Mutating a minibinder against a putative MarR family regulator

The target is a putative MarR family transcriptional regulator from Amphibacillus, possibly just one domain of it. The site combines helical surface with adjoining loops.

Target sequence: MSEDLIFNIRLTYFALEKVKHLYFEKQNLTASQGDLLLYLGFASRVKDEISQKDIEQHFRLSNPTVTGLLNRLEEKDFVKRQKSTIDGRTNNILLTEKSTDVLNQFKSHKEAIDQKIYRGFSNDDVKQLVKYLKSIQTNLKSEDTK

Starting minibinder, 66 residues: DRLSAAEASRAMDFFLDRVHRRYPHLSPEAQTRAEELVERFQENAKSGGDRETFRRLREEFERIAQ

This is the structural model for those sequences.
């Protein structure tokens, strides 16, 4: 009760985001560009093709904004467009080898950060903390019903 | 007065980053205006990068994003 739970959740979130963004800044990428690459890395593992519409929906961004972000990433050689084999009227967004290298290096960076975060916690401690955080997320998504 | 190519690239990166963070939280009317501002920002970058135009577009975005 003396500790403000919400305040500490926000501080933790900002600390984690700062670590991620500082990594991408060293790669000559903005926070938004880094987040987009991370999404593309994830999406490429679960989808055959990734459209610009997928990106718009995931980030809740407008077409012009996503177009701008993709143009900047393409200019920096992180992505390229290829005509979709599923719908010839759209493009499949592809990661370049440069992007794959940045994302693989980020994975190693994140593993090092995880070690710092979990210092002093047992596996059971971490599992319990995750359960509490998920319970909070569920509580916040609950609609007021009878 | 025009930005260099490097300055224009940084201005574009910065503006798109700010829009990325704010757009999902804007009202529908502000979202529509933000879309127009992004298009104009991109057009200015292609047509020579007029410094005052970039400034005015950024300022309008900040005003609607309050």
């Amino acid at each position: 009760m003396s500790e403000d739970l919400i305040f500490n959740i926000r501080l933790t979130y900002f600390a984690l985001e700062k670590v991620k963004h500082l990594y991408f800044e060293k790669q000559n990428l903005t926070a938004s560009q880094g987040d987009l690459l991370l999404y593309l890395g994830f999406a490429s593992r679960v989808k055959d093709e990734i459209s610009q519409k997928d990106i718009e929906q995931h980030f809740r961004l407008s077409n012009p904004t996503v177009t701008g972000l993709l143009n900047r990433l393409e200019e920096k050689d992180f992505v390229k467009r290829q005509k979709s084999t599923i719908d010839g009227r759209t493009n499949n967004i592809l990661l370049t080898e440069k992007s794959t290298d940045v994302l693989n290096q980020f994975k190693s960076h994140k593993e090092a950060i995880d070690q710092k975060i979990y210092r002093g916690f047992s596996n059971d401690d971490v599992k319990q903390l995750v359960k509490y955080l998920k319970s909070i997320q569920t509580n916040l998504k609950s609609e007021d019903t009878k | 007065d025009r930005l260099s190519a490097a300055e224009a690239s940084r201005a574009m990166d910065f503006f798109l980053d700010r829009v990325h963070r704010r757009y999902p939280h804007l009202s529908p009317e502000a979202q529509t205006r933000a879309e127009e501002l992004v298009e104009r920002f991109q057009e200015n970058a292609k047509s020579g990068g007029d410094r005052e135009t970039f400034r005015r577009l950024r300022e309008e975005f900040e005003r609607i994003a309050q």

On the target, T30, S32 and Q33 form a polar patch, R72 and K76 supply positive charge, and the loop from R60 to S62 leads into a helix carrying P64, T65, G68 and L69. The binder meets these with helices 1 and 2. All structures and binding effects here are computed, and nothing has been measured. Each design is compared with the parent sequence, meaning the best one so far.

1. D to L at position 17 is predicted to impair binding severely. In the parent sequence, D17 on helix 1 rests against target T30 and hydrogen bonds to the side chain and backbone of target S32. Leucine's side chain cannot make those bonds, which may be why the model finds no reliable placement for the binder.

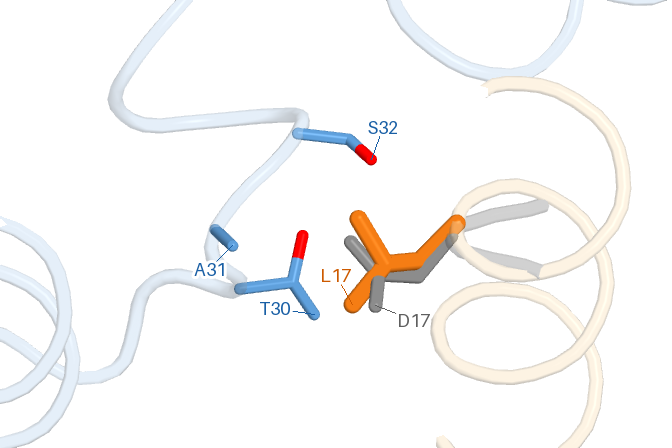
D to L at position 17, overlaid on the parent pose near target T30, A31 and S32, with the old side chain gray, the new one orange and target residues blue. Dashes in these pictures mark polar contacts in a single prediction; some don't hold up in repeat predictions, and the text doesn't count them.

2. P to Y at position 24 scores far below the parent sequence. P24 lies against target R60 and L61, and with tyrosine there the binding pose becomes uncertain. A large aromatic ring may be hard to fit beside this loop.

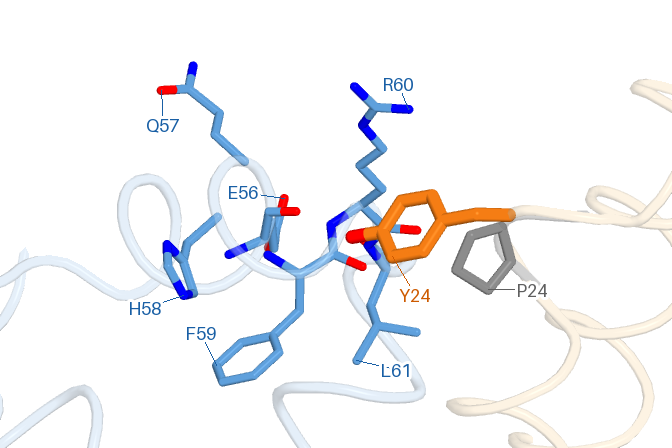
P to Y at position 24, overlaid on the parent pose beside target E56 through L61.

3. E to D at position 35 is predicted to improve binding greatly. On helix 2, E35 simply leans on target S62, whereas D35 hydrogen bonds to it and also contacts target P64. Shortening the side chain by a methylene probably puts the carboxylate at a better distance from the serine. This design becomes the parent sequence.

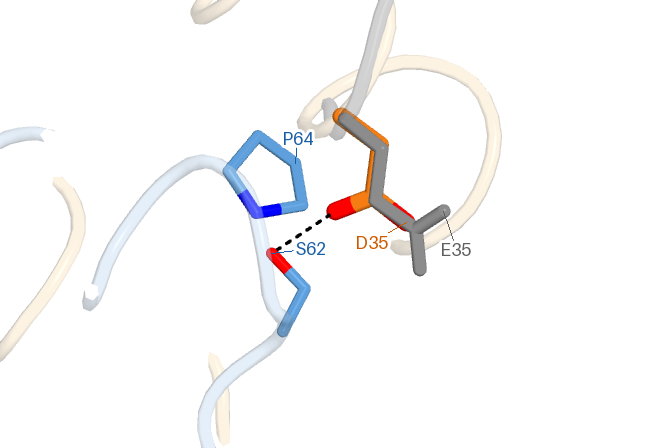
E to D at position 35, with target S62 and P64.

4. M to A at position 12, D to N at position 17 and Q to E at position 42 are together predicted to be very harmful. No dependable pose emerges. Alanine lacks the reach of M12 toward target R72, asparagine removes the charge facing target S32, and glutamate cannot donate a hydrogen bond to the backbone of target P64 as Q42 does. Any of these could be responsible.

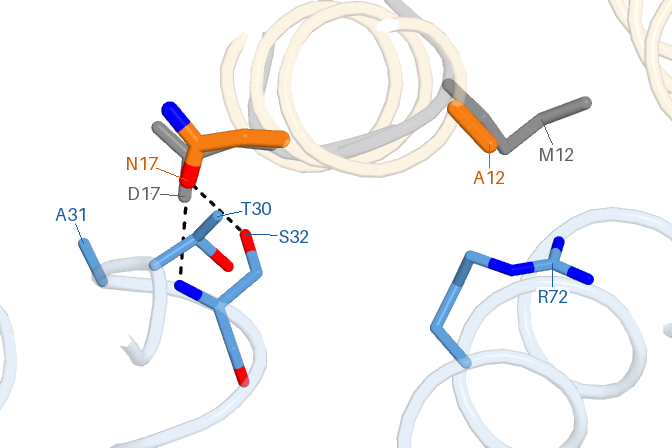
D to N at position 17 and M to A at position 12, with target T30, A31, S32 and R72.

5. With L to A at position 16, R to G at position 21 and D to E at position 35, the design is much less likely to bind, by the model. Its placement is unresolved. In the parent sequence, L16 covers target G68 and L69, while R21 only brushes target H21 and A31. Undoing the gain of design 3 probably contributes, but the other mutations may also cost packing or helix stability.

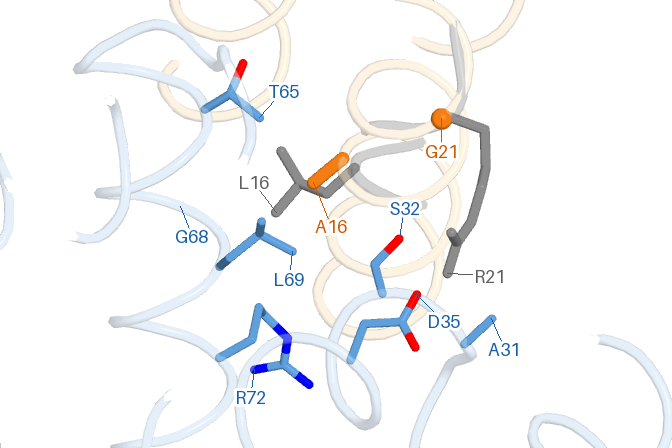
L to A at position 16 and R to G at position 21, overlaid on the parent pose near target A31, G68 and L69.

6. D to L at position 17, H to I at position 20 and Y to M at position 23 score far below the parent sequence, with no trustworthy pose. Before mutation, H20 contacts target S32, F59 and L61, and Y23 contacts target L61 and S62. Leucine at 17 is already damaging alone, so this says little about the other two.

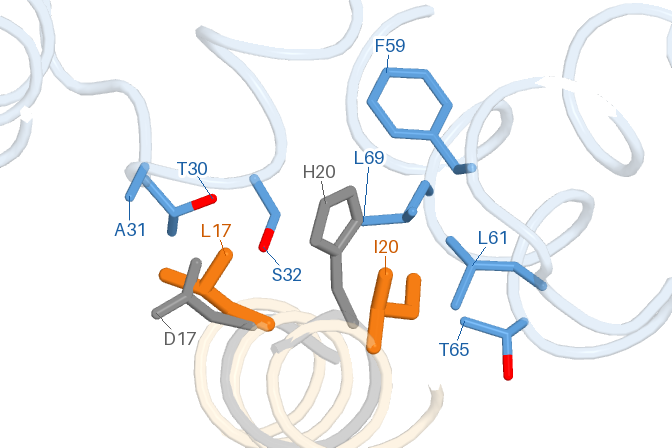
H to I at position 20 and D to L at position 17, overlaid on the parent pose near target T30, S32, F59 and L61.

7. Combining D to Y at position 17, V to D at position 19 and R to M at position 21 is predicted to impair binding sharply. The model cannot settle on a complex. The aspartate that bonds to target S32 is gone again, and a charge replaces the nonpolar contact of V19 with target T65. Both are plausible causes, though neither is isolated.

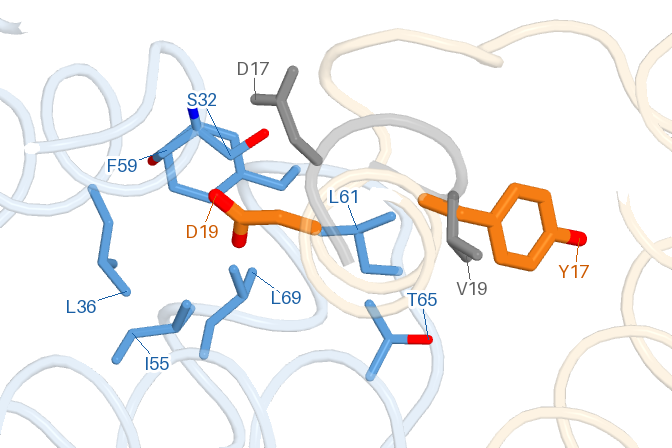
D to Y at position 17 and V to D at position 19, overlaid on the parent pose near target S32, L61 and T65.

8. P to R at position 24 is predicted to be harmless but brings no gain, so the parent sequence stays. The proline's contact with target R60 gives way to a glancing one with target F59. Proline is evidently dispensable, and flexible arginine may find room where the tyrosine of design 2 cannot.

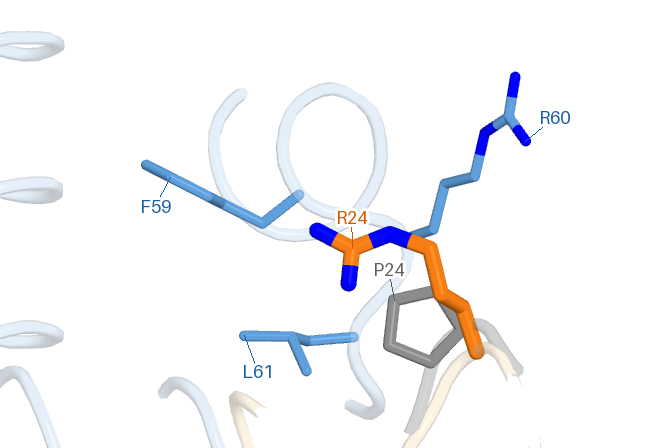
P to R at position 24, with target F59, R60 and L61.

9. L to M at position 16 scores below the parent sequence. M16 keeps the contacts with target G68 and L69 and adds T65. Elsewhere, binder S9 and D17 gain hydrogen bonding to target R72 and S32 respectively, while binder Q42 loses its bond to target P64. These contacts do not readily explain the drop, though leucine's shape may simply fit better.

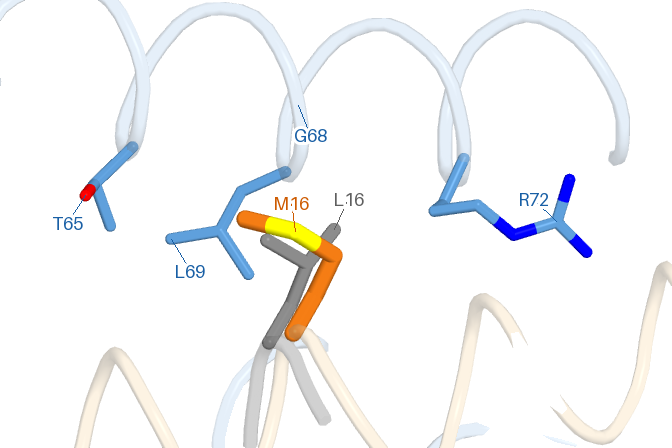
L to M at position 16, with target T65, G68, L69 and R72.

10. Y to G at position 23 is predicted to be harmful. The tyrosine lies against target L61 and S62, whereas glycine makes no lasting contact. Binder P24 also loses target R60, and binder Q42 loses its bond to target P64, suggesting that the ring helps seat the binder along this loop.

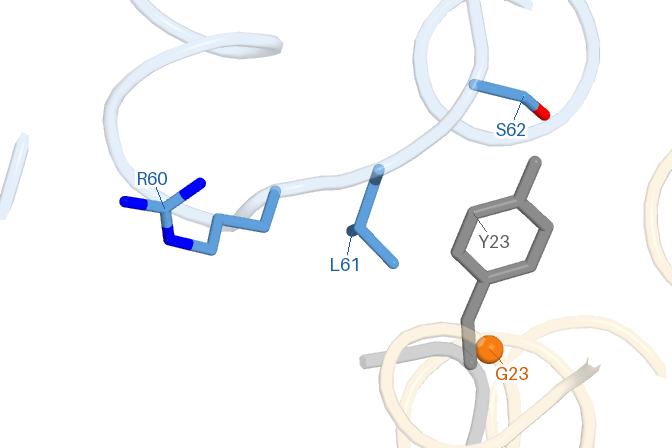
Y to G at position 23, with target R60, L61 and S62.

11. S to Y at position 9 makes binding far less likely, by the model. S9 only grazes target R72, yet the mutant has no convincing pose. A lightly contacting position may still have too little room for tyrosine.

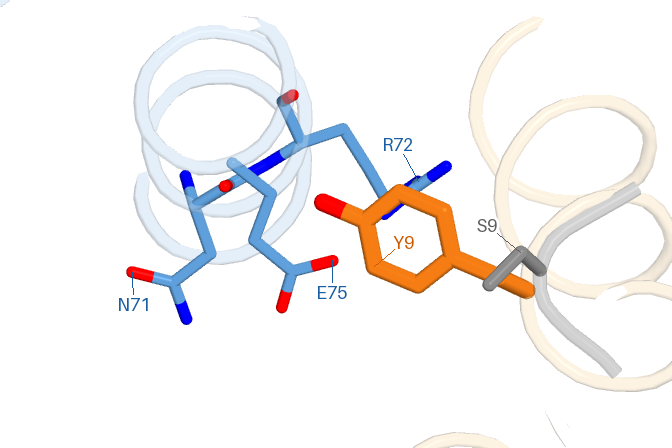
S to Y at position 9, overlaid on the parent pose near target N71, R72 and E75.

12. S to D at position 9, P to W at position 24 and V to W at position 38 are predicted to be strongly harmful as a set. The pose is too uncertain to read. Tryptophans replace compact residues that sit against target R60 and P64, so crowding is a reasonable guess, although the aspartate's share is unknown.

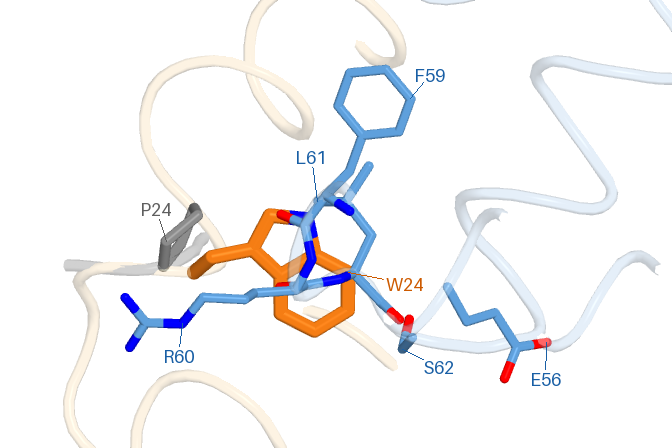
P to W at position 24, overlaid on the parent pose near target F59, R60, L61 and S62.

13. F to H at position 14 scores about level with the parent sequence and is not kept. Neither residue makes a persistent contact with the target, which probably explains why a more polar ring matters so little.

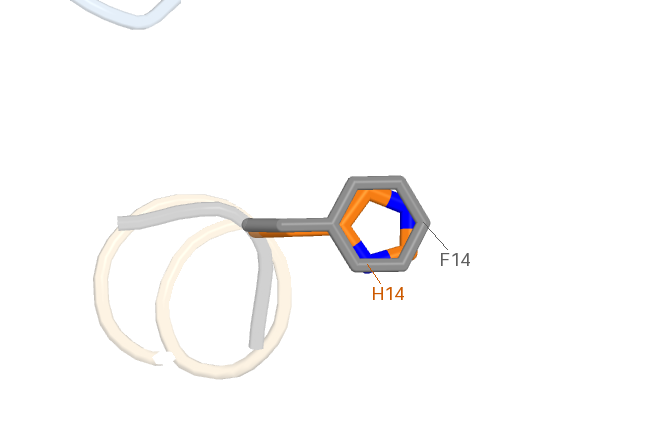
F to H at position 14, with no target residue close enough to draw.

14. S to L at position 9, M to F at position 12 and L to I at position 16 are predicted to impair binding greatly. L9 now presses on target R72, and F12 reaches target G68 as well as R72. I16 keeps target L69 but loses G68. Binder D13 gains packing with target R72 and binder H20 a hydrogen bond to target S32, while binder D17 and V19 lose packing with target T30 and T65 respectively. The added bulk and altered branching may shift helix 1, but no single mutation can be blamed.

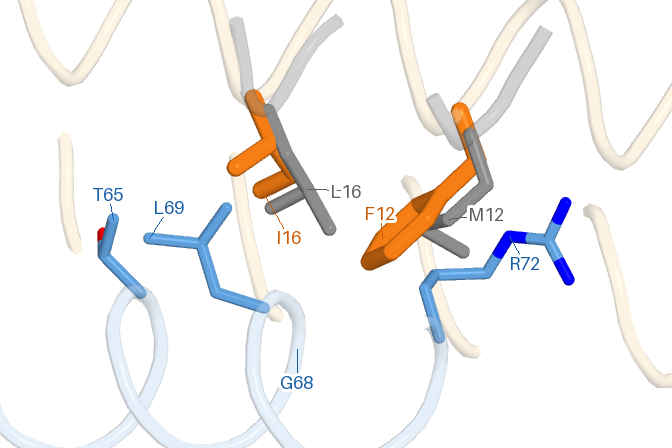
L to I at position 16 and M to F at position 12, with target T65, G68, L69 and R72.

15. S to G at position 9 is predicted to be helpful. Where serine hardly meets target R72, the glycine backbone hydrogen bonds to it, and binder H20 gains a bond to target S32. Removing the side chain may give the arginine easier access to the backbone, consistent with the poor showing of tyrosine here. G9 joins D35 in the parent sequence.

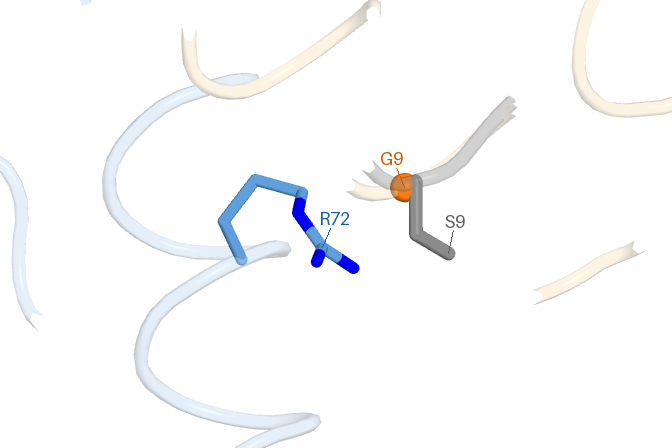
S to G at position 9, with target R72.

16. L to W at position 16 scores far below the parent sequence, and the binder can no longer be placed with confidence. Leucine fits against target G68 and L69, where the glycine allows a close approach. An indole ring probably holds the helices apart.

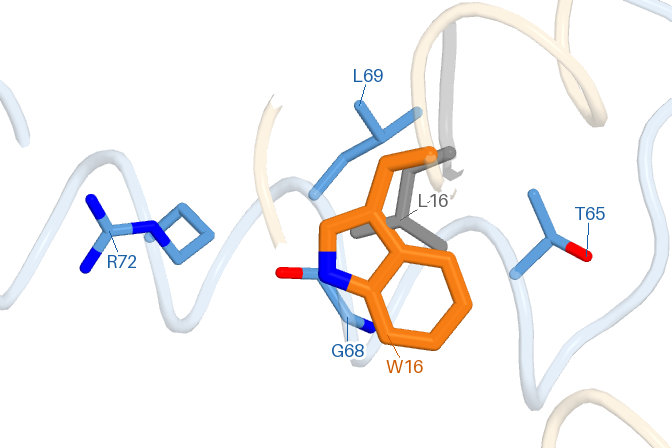
L to W at position 16, with target T65, G68, L69 and R72.

17. H to A at position 20, P to R at position 24 and T to R at position 32 are together predicted to improve binding. A20 keeps contact with target L61 but gives up target S32 and F59. R24 sits near target R60, a like charge, and position 32 has no stable target contact before or after. The contacts do not explain the gain, though alanine and arginine both favor helices. All three mutations are carried forward.

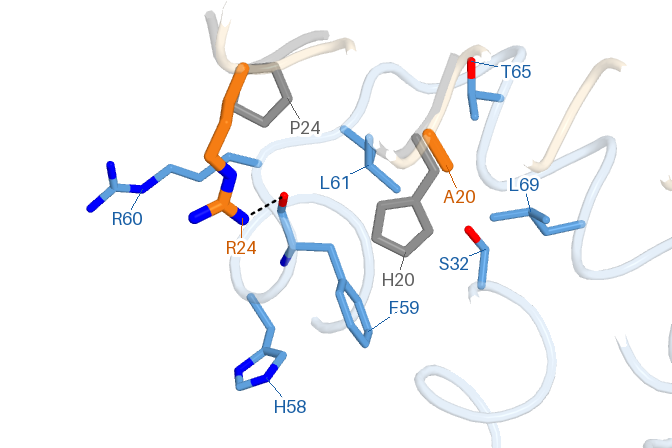
H to A at position 20 and P to R at position 24, with target S32, F59, R60 and L61.

18. Q to N at position 42 is predicted to be neutral, leaving the parent sequence unchanged. By now Q42 only skims target P64, T67 and G68. The shorter amide restores a hydrogen bond to the P64 backbone, but that bond appears to add little here.

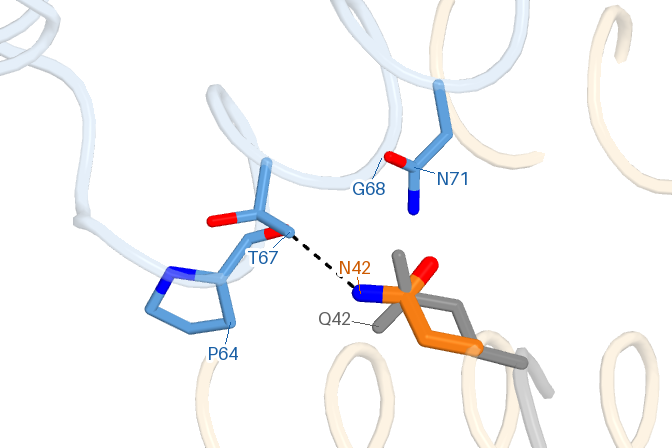
Q to N at position 42, with target P64, T67, G68 and N71.

The best overall is design 17, which scores far above the start and has a confidently predicted interface. It carries G9, A20, R24, R32 and D35.

Final sequence: DRLSAAEAGRAMDFFLDRVARRYRHLSPEAQRRADELVERFQENAKSGGDRETFRRLREEFERIAQ

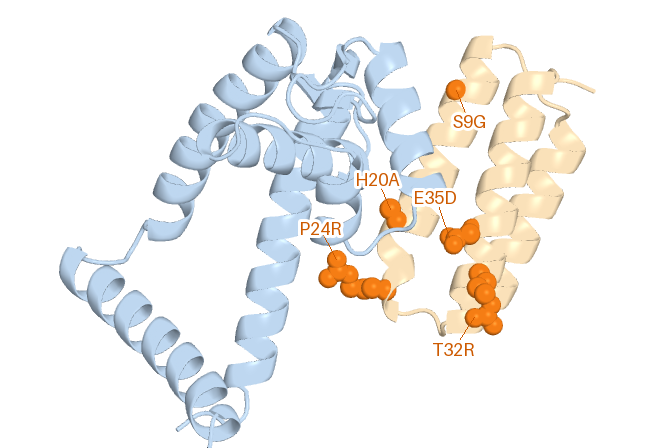
The final complex, with the target pale blue, the binder pale orange and side chains that differ from the start as orange spheres.

For this target, the predictions favor short acidic side chains at the polar patches. Binder D17 hydrogen bonds to target S32, and every design replacing it scores far lower. D35 bonds to target S62 and is strongly preferred over glutamate. D13, never mutated, bonds to target Q33 and forms salt bridges with target R72 and K76.

Between these anchors, the model favors closely fitted packing: leucine at 16 against target G68 and L69, and tyrosine rather than glycine at 23 against target L61 and S62. Binder M12 rests on target R72, and binder V38 and E39 on target P64, though none is tested alone. Position 9 does best as glycine, with its backbone available to target R72, and position 20 accepts alanine in the final combination.

The predictions argue against large aromatics at binder positions 9, 16 and 24, a hydrophobic residue at 17, and even the conservative methionine at 16. They also suggest judging a mutation by the fit of the whole interface, since a design can gain contacts and still score lower.